# A nanobody at the helical face of a DUF721 protein

The target was a DUF721 domain-containing protein from Nevskiaceae, possibly a single domain of it: MNPQKFDGKPIGDWLRQQPSELRGLLDRARLLADINRALPSWSAEPWVALIRVANVRGETLVIHARTAAALVPLRYRSTALLAWLNQRFCLGCTKTEAKVKPEPAR

The starting binder was a nanobody (VHH): QVQLVESGGGLVQAGGSLRLSCVVSGSISPIYVMGWYRQAPGKQRELVAAISNDGEAVYVDSVKGRFTISKDNAKKTVYLQMNSLKPEDTADYFCNLPEFGRAIYSVWGQGTQVTVSS

Backbone model:
């Protein structure tokens, strides 16, 4: 229909063409997308599908849960999750923040 | 599949204001960066402003202090408030959403024309 609705260019080439401050935002979004895509590899437990890593802010891993039902298992497992993510993505995080943030449908 | 629809363009005198909207249809990642770009005739498409899902915004120098990017997550809409418009702001304005998957591509809207007369 509209063949230019998506660029078709590899994101790496497009990223290099962007101003440096935008590249920072895009690099963070890409990292967060990769982290969230990897969560099922860490654990197949159903509550993991209810969380996402929303940000990496300094040494803090910011986690949002769709419902409060995920907060209890997250609290018990957060040290293991943090260790796994730090190793896999070379993060320097030492603590987690967790809160409920419902998402719009899908 | 995600689609982007821009609106709010038009003809305005120098010094005037316009507010552009970009409505997202389809599923959007809760982690995103959306941007506004513009393209004047005979020129390459250039960044104007961008905003992340957590509200961090960046602007090119030529629009700082005049343009404000904002979002409304409930409406799945990103706005560009353009104040103190100048003739050099005349362009087609496009919103953009990079997709971050195994094959990564940007999604673009069809654009909305802004014409600033002196």

The site spanned a largely hydrophobic helical surface, with arginines along it and the target's N-terminal loop at one side. The binder's CDR1 and CDR2 lay against target Leu25, Leu26, Ala29 and Leu32, while CDR3 reached target Ile11, Trp14, Arg30 and Arg37. Numbering runs sequentially along each chain, without an antibody scheme, and mutations always refer to the binder.

All structures were predicted, and every verdict on binding was computed from them rather than measured. Each variant was built on and compared with the reference, the best design up to that point.

## CDR3 and the target's N-terminal region

Ile31Met + Ser106Lys was predicted to bind far worse than the starting design, which remained the reference. Ile31 had rested against target Ala29 and Leu32, whereas methionine found no stable partner. Lys106 lay along target Phe6, Ile11 and Trp14, but the backbone hydrogen bond to target Asp7 disappeared and the pose shifted. Either loss could have outweighed the new contacts.

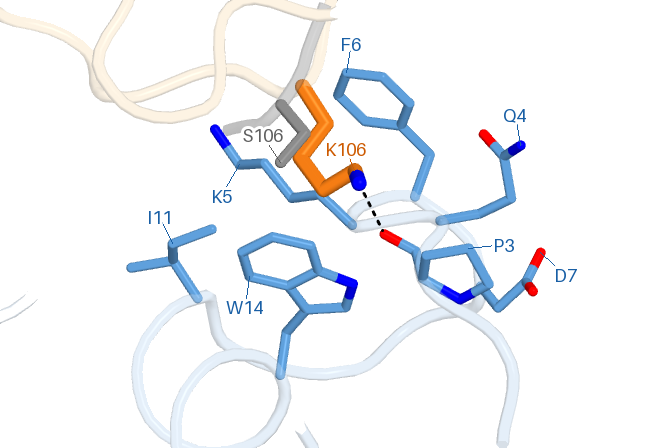
Ser106Lys near target Phe6, Asp7, Ile11 and Trp14, with the old side chain in gray, the new one in orange and target residues in blue. Throughout, dashed lines are the polar contacts of just the one model drawn; the text goes by what most predictions agree on, which may be fewer bonds.

Tyr59Gly + Ile104Leu was predicted to be tolerated, with no real change, and was not kept. Tyr59 had only grazed target Glu21, so removing its ring probably cost little. Leucine, an isomer of isoleucine, preserved the hydrophobic contact with target Ile11.

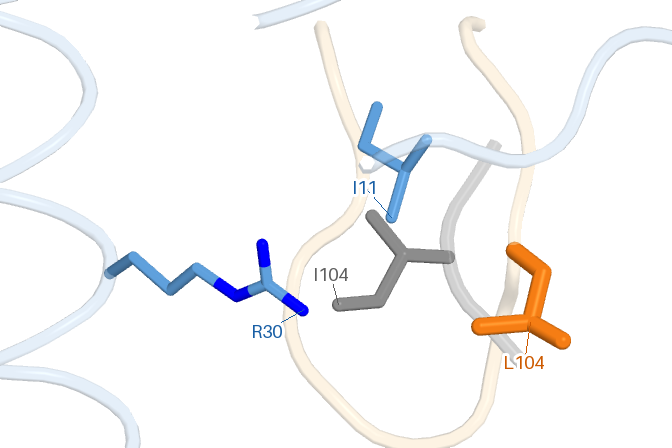
Ile104Leu beside target Ile11 and Arg30.

Pro98Phe + Ser106Phe was predicted to be advantageous and became the reference. Pro98 had met target Trp14, and Phe98 extended to target Phe6 and Leu26 as well. Phe106 exchanged the backbone bond to target Asp7 for contacts with target Gln4, Lys5, Phe6 and Ile11. The pose shifted, and binder Glu56 formed a salt bridge with target Arg28. Covering more hydrophobic surface plausibly helped, though neither ring was tested alone.

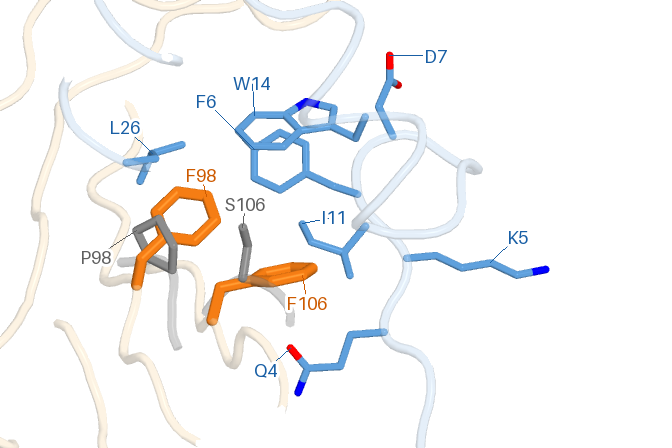
Pro98Phe and Ser106Phe among target Gln4, Lys5, Phe6, Ile11, Trp14 and Leu26.

## CDR2 and CDR3 along the helical surface

Glu56Leu + Ile104Ser was predicted to bind worse and was dropped. Leu56 still touched target Leu25 but had no charge to pair with target Arg28. Ile104, which in this pose leaned on target Arg30, became a serine that hardly reached it. Both new phenylalanines also lost target Phe6, leaving several possible causes.

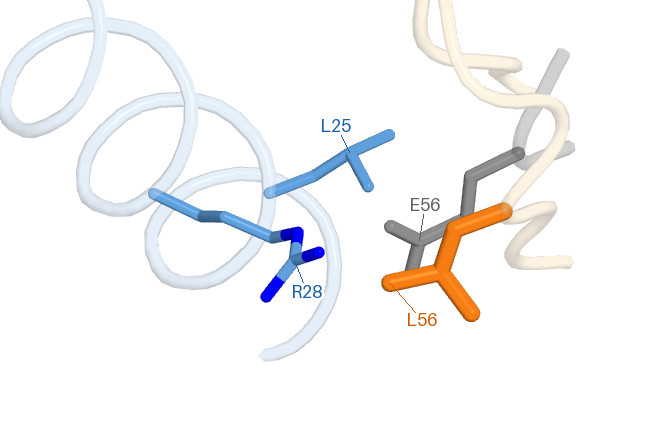
Glu56Leu beside target Leu25 and Arg28.

Glu56Tyr + Gly101Lys was also predicted to be damaging and was set aside. Tyrosine likewise kept target Leu25 and gave up the salt bridge. Lys101 retained glycine's backbone hydrogen bond to target Arg37, although it brought a positive charge near that arginine, and binder Phe98 lost target Phe6. Together, the position 56 variants suggested that an acidic partner for target Arg28 was useful.

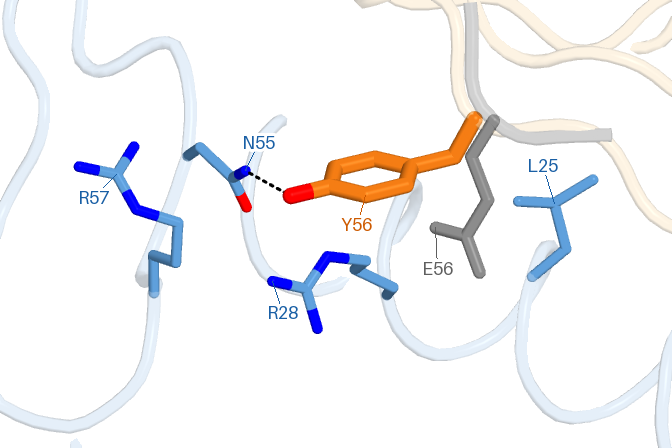
Glu56Tyr with target Leu25, Arg28, Asn55 and Arg57.

For Ile51Leu + Phe100Leu, predicted binding was far worse, and the reference stood. Position 51 only brushed target Leu25 with either side chain. Phe100 had spanned target Leu26, Ala29 and Arg30, while leucine reached only Leu26. Contacts with target Leu22, Leu32 and Asn55 vanished elsewhere. The missing ring was the more visible cause, but an effect of Leu51 on CDR2's shape could not be excluded.

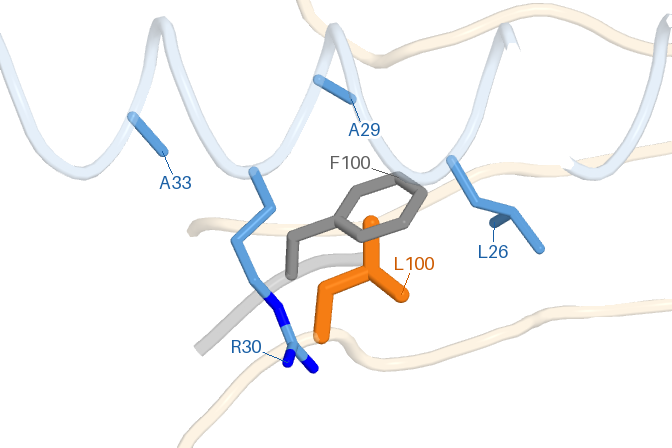
Phe100Leu against target Leu26, Ala29, Arg30 and Ala33.

Asn53Asp + Phe106Ala was predicted to bind better, and both mutations were carried forward. Asn53 had lacked a stable contact, whereas the similarly shaped but charged aspartate formed a salt bridge with target Arg28. Binder Glu56 lost its own bridge, and binder Asp54 settled against that arginine. Ala106 surrendered most of the ring's contacts, only skimming target Gln4 and Phe6. A large residue was therefore not required at 106, and the rearranged charge pairing may have supplied the gain.

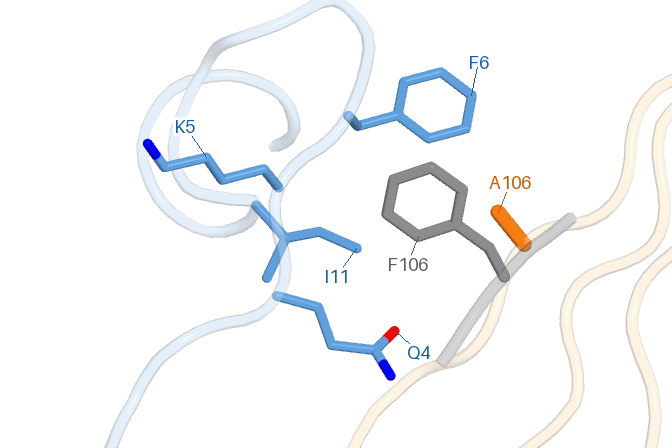
Phe106Ala near target Gln4, Lys5, Phe6 and Ile11.

## The CDR3 loop and its neighbours

Glu99Asn + Ala103Thr was predicted to be advantageous and became the next reference. Direct contacts did not explain this: position 99 had no lasting partner before or after, and Thr103 gained only a faint touch on target Gln4. Nearby, binder Phe98 gained target Gln18, Phe100 gained target Ala33, and Ala106 gained target Trp14. The pair may have helped indirectly by changing how the loop sat.

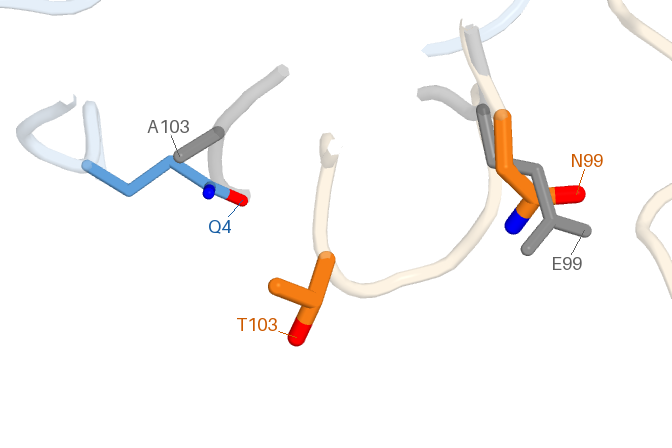
Glu99Asn and Ala103Thr with target Gln4, the old binder superimposed on the new pose.

Phe100Leu + Ile104Leu was predicted to be damaging and was discarded. Phe100 had by then covered target Leu15, Leu26, Ala29, Arg30 and Ala33, of which leucine kept only Ala29. Leu104 still met target Ile11 and added Phe6, but touched Gln4 without the former backbone hydrogen bond. Since Ile104Leu had been tolerated in an earlier background, suspicion fell mainly on the loss of the broad ring.

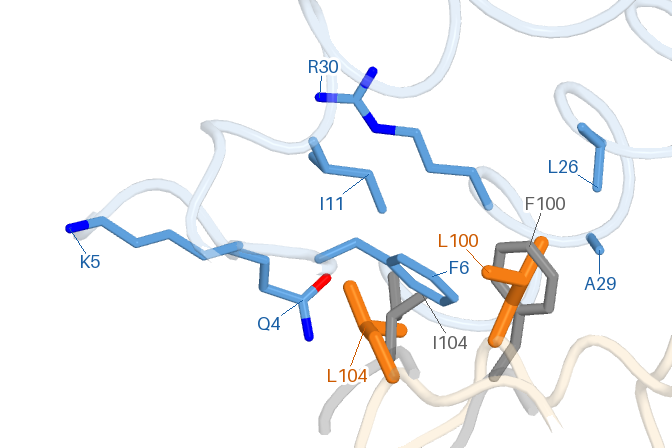
Phe100Leu and Ile104Leu with target Gln4, Phe6, Ile11, Leu26, Ala29 and Arg30.

Tyr59Leu + Ala106Thr left predicted binding about the same and was not adopted. Leu59 lost the marginal touch on target Glu21. Thr106 kept alanine's contact with target Trp14 and added a backbone hydrogen bond to target Gln4. Either small residue seemed to fit, and the extra bond brought no evident net benefit.

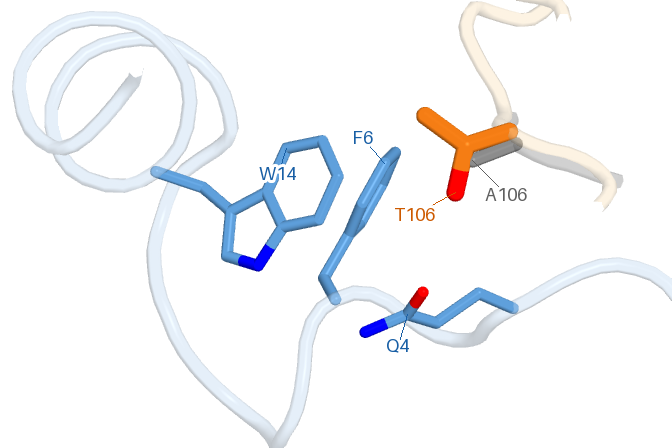
Ala106Thr beside target Gln4, Phe6 and Trp14.

## CDR1, CDR2 and the surface around target Arg28 and Leu32

Ser27Arg + Tyr59His was predicted to be neutral, so the reference was unchanged. Ser27 had skimmed target Arg106, and arginine skimmed target Pro104 instead. His59 made no stable contact. Both positions lay at the rim, where side chains could probably turn toward solvent.

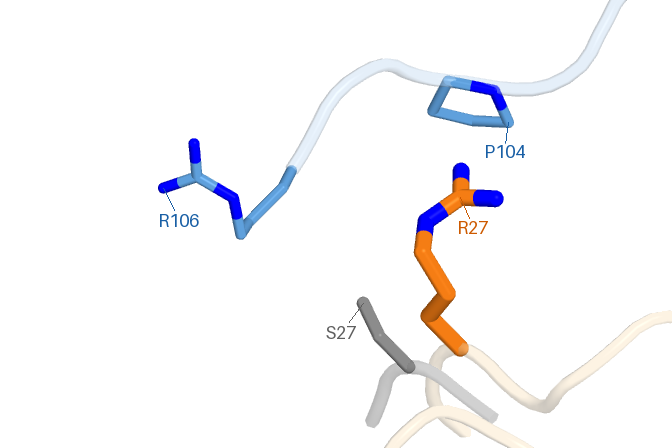
Ser27Arg near target Pro104 and Arg106.

Asp53Tyr + Arg102Trp was predicted to bind worse and was not retained. Tyr53 reached target Leu32 and hydrogen-bonded to target Asn55, but the salt bridge to target Arg28 was gone, and binder Asp54 no longer lay against that arginine. Trp102 preserved the backbone bond to target Arg37 and added side-chain contact with it. These additions apparently did not repay the lost charge pair, although tryptophan may have carried its own cost.

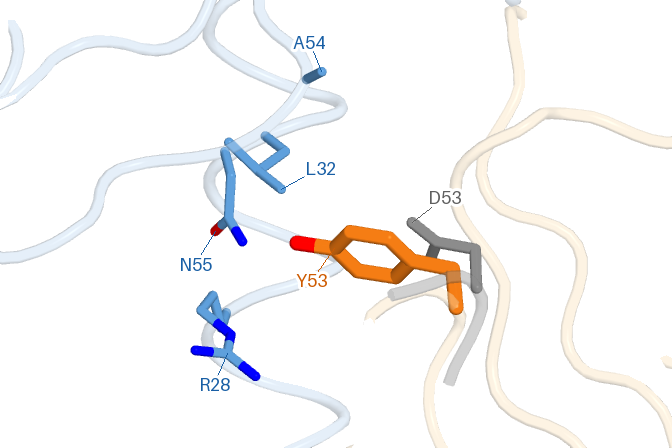
Asp53Tyr with target Arg28, Leu32, Ala54 and Asn55.

Ile31Leu + Tyr59Leu was predicted to be tolerated, without a gain, and was not carried forward. Leu31 maintained isoleucine's contacts with target Ala29 and Leu32 and also reached Ala33, consistent with a patch that accepted a branched hydrophobe of this size. Leu59 again stayed clear of the target.

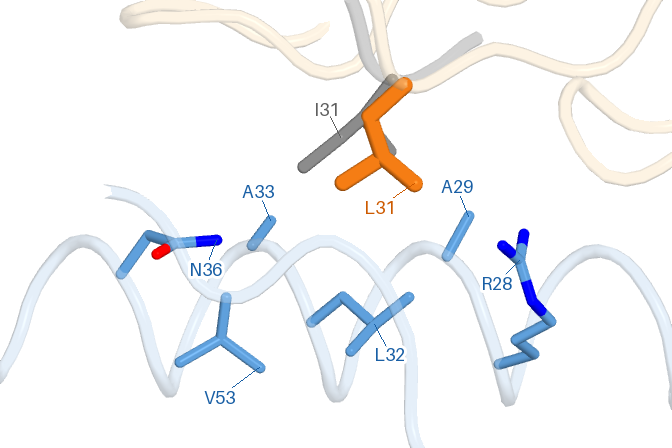
Ile31Leu among target Arg28, Ala29, Leu32, Ala33, Asn36 and Val53.

Ile31Ala + Val58Ile was predicted to be severely damaging and was dropped. Ala31 touched only target Ala33, abandoning Ala29 and Leu32. Ile58 extended valine's contact with target Leu25 to Glu21 and Leu22. The pose shifted, and binder Asp53 and Asp54 lost target Arg28, although binder Glu56 regained it. An underfilled patch at 31, extra bulk at 58, or both may have displaced the binder.

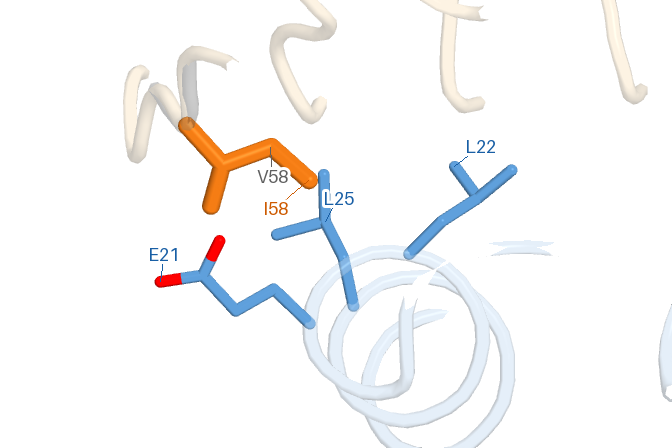
Val58Ile with target Glu21, Leu22 and Leu25, the old binder superimposed on the new pose.

With Ser27Gln + Ser52Trp, predicted binding was far worse, and the reference held. Gln27 remained as peripheral as serine. Ser52 had sat just within reach of target Leu25 and Arg28, whereas tryptophan pressed against target Arg28, Ala29 and Leu32. Binder Asp53 and Asp54 lost the arginine, and binder Leu47 lost target Leu22. The bulky ring probably crowded out this arrangement, which a restored Glu56 salt bridge did not make up for.

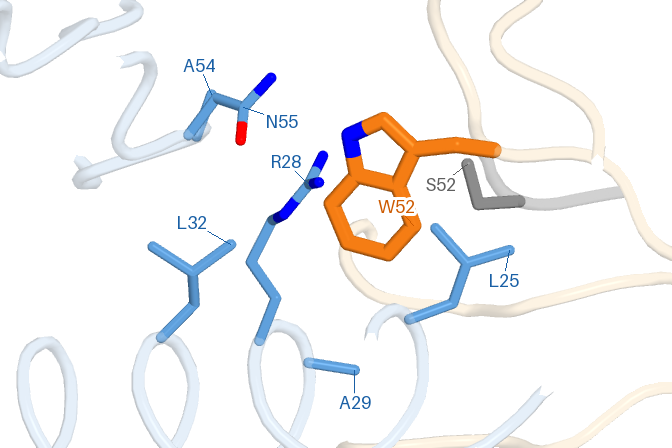
Ser52Trp against target Leu25, Arg28, Ala29, Leu32 and Asn55.

Ile31Val + Phe100Met was predicted to bind worse and was not kept. Val31 preserved the contacts with target Ala29 and Leu32. Met100 held target Ala29 and Arg30 but lost Leu15, Leu26 and Ala33, while binder Phe98 lost target Gln18 and Ala106 lost target Trp14. As with leucine, an aliphatic chain seemed a poor substitute for the flat ring, though valine's share was not isolated.

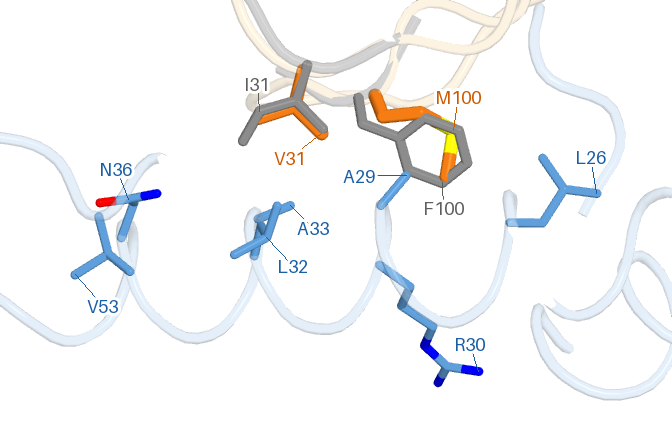
Ile31Val and Phe100Met with target Leu26, Ala29, Arg30, Leu32 and Ala33.

## The whole interface

The best design combined Asn53Asp + Pro98Phe + Glu99Asn + Ala103Thr + Ser106Ala. It had a confidently modelled interface and was predicted to bind far better than the starting nanobody.

Its sequence was: QVQLVESGGGLVQAGGSLRLSCVVSGSISPIYVMGWYRQAPGKQRELVAAISDDGEAVYVDSVKGRFTISKDNAKKTVYLQMNSLKPEDTADYFCNLFNFGRTIYAVWGQGTQVTVSS

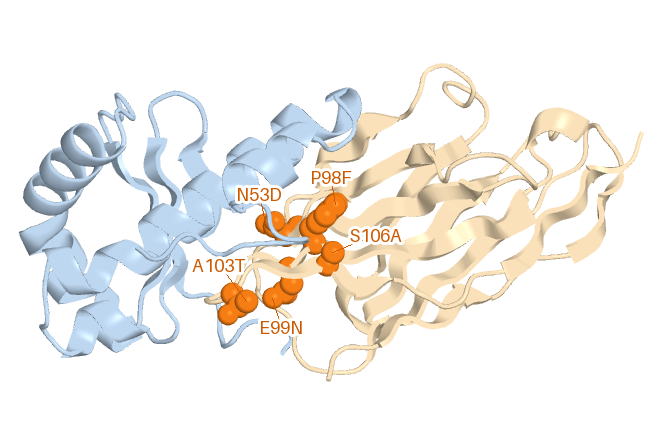
The final complex, with the target in pale blue, the binder in pale orange and side chains that differ from the start as orange spheres.

## What the target wants from a binder

The predictions favored aromatic coverage from CDR3, with Phe98 over target Trp14, Gln18 and Leu26, and Phe100 stretching from target Leu15 to Ala33. They favored isoleucine or leucine at binder position 31, against target Ala29 and Leu32, and acidic CDR2 residues facing target Arg28, best modelled with Asp53 and Asp54.

Around that core, binder Val33, Leu47 and Val58 covered the target's helical leucines, and Ile104 met target Ile11. Positions 101 and 102 held target Arg37 through their backbones. Alanine or threonine sufficed at 106, Asn99 and Thr103 were favored as a pair, and positions 27 and 59 appeared permissive.

The predictions argued against replacing Phe100 with an aliphatic residue, losing the contacts at 31, placing a bulky ring at 52, or removing the acid paired with target Arg28. Because mutations came in pairs, these preferences remained inferences, but new contacts repeatedly failed to improve predicted binding when the core ones were lost.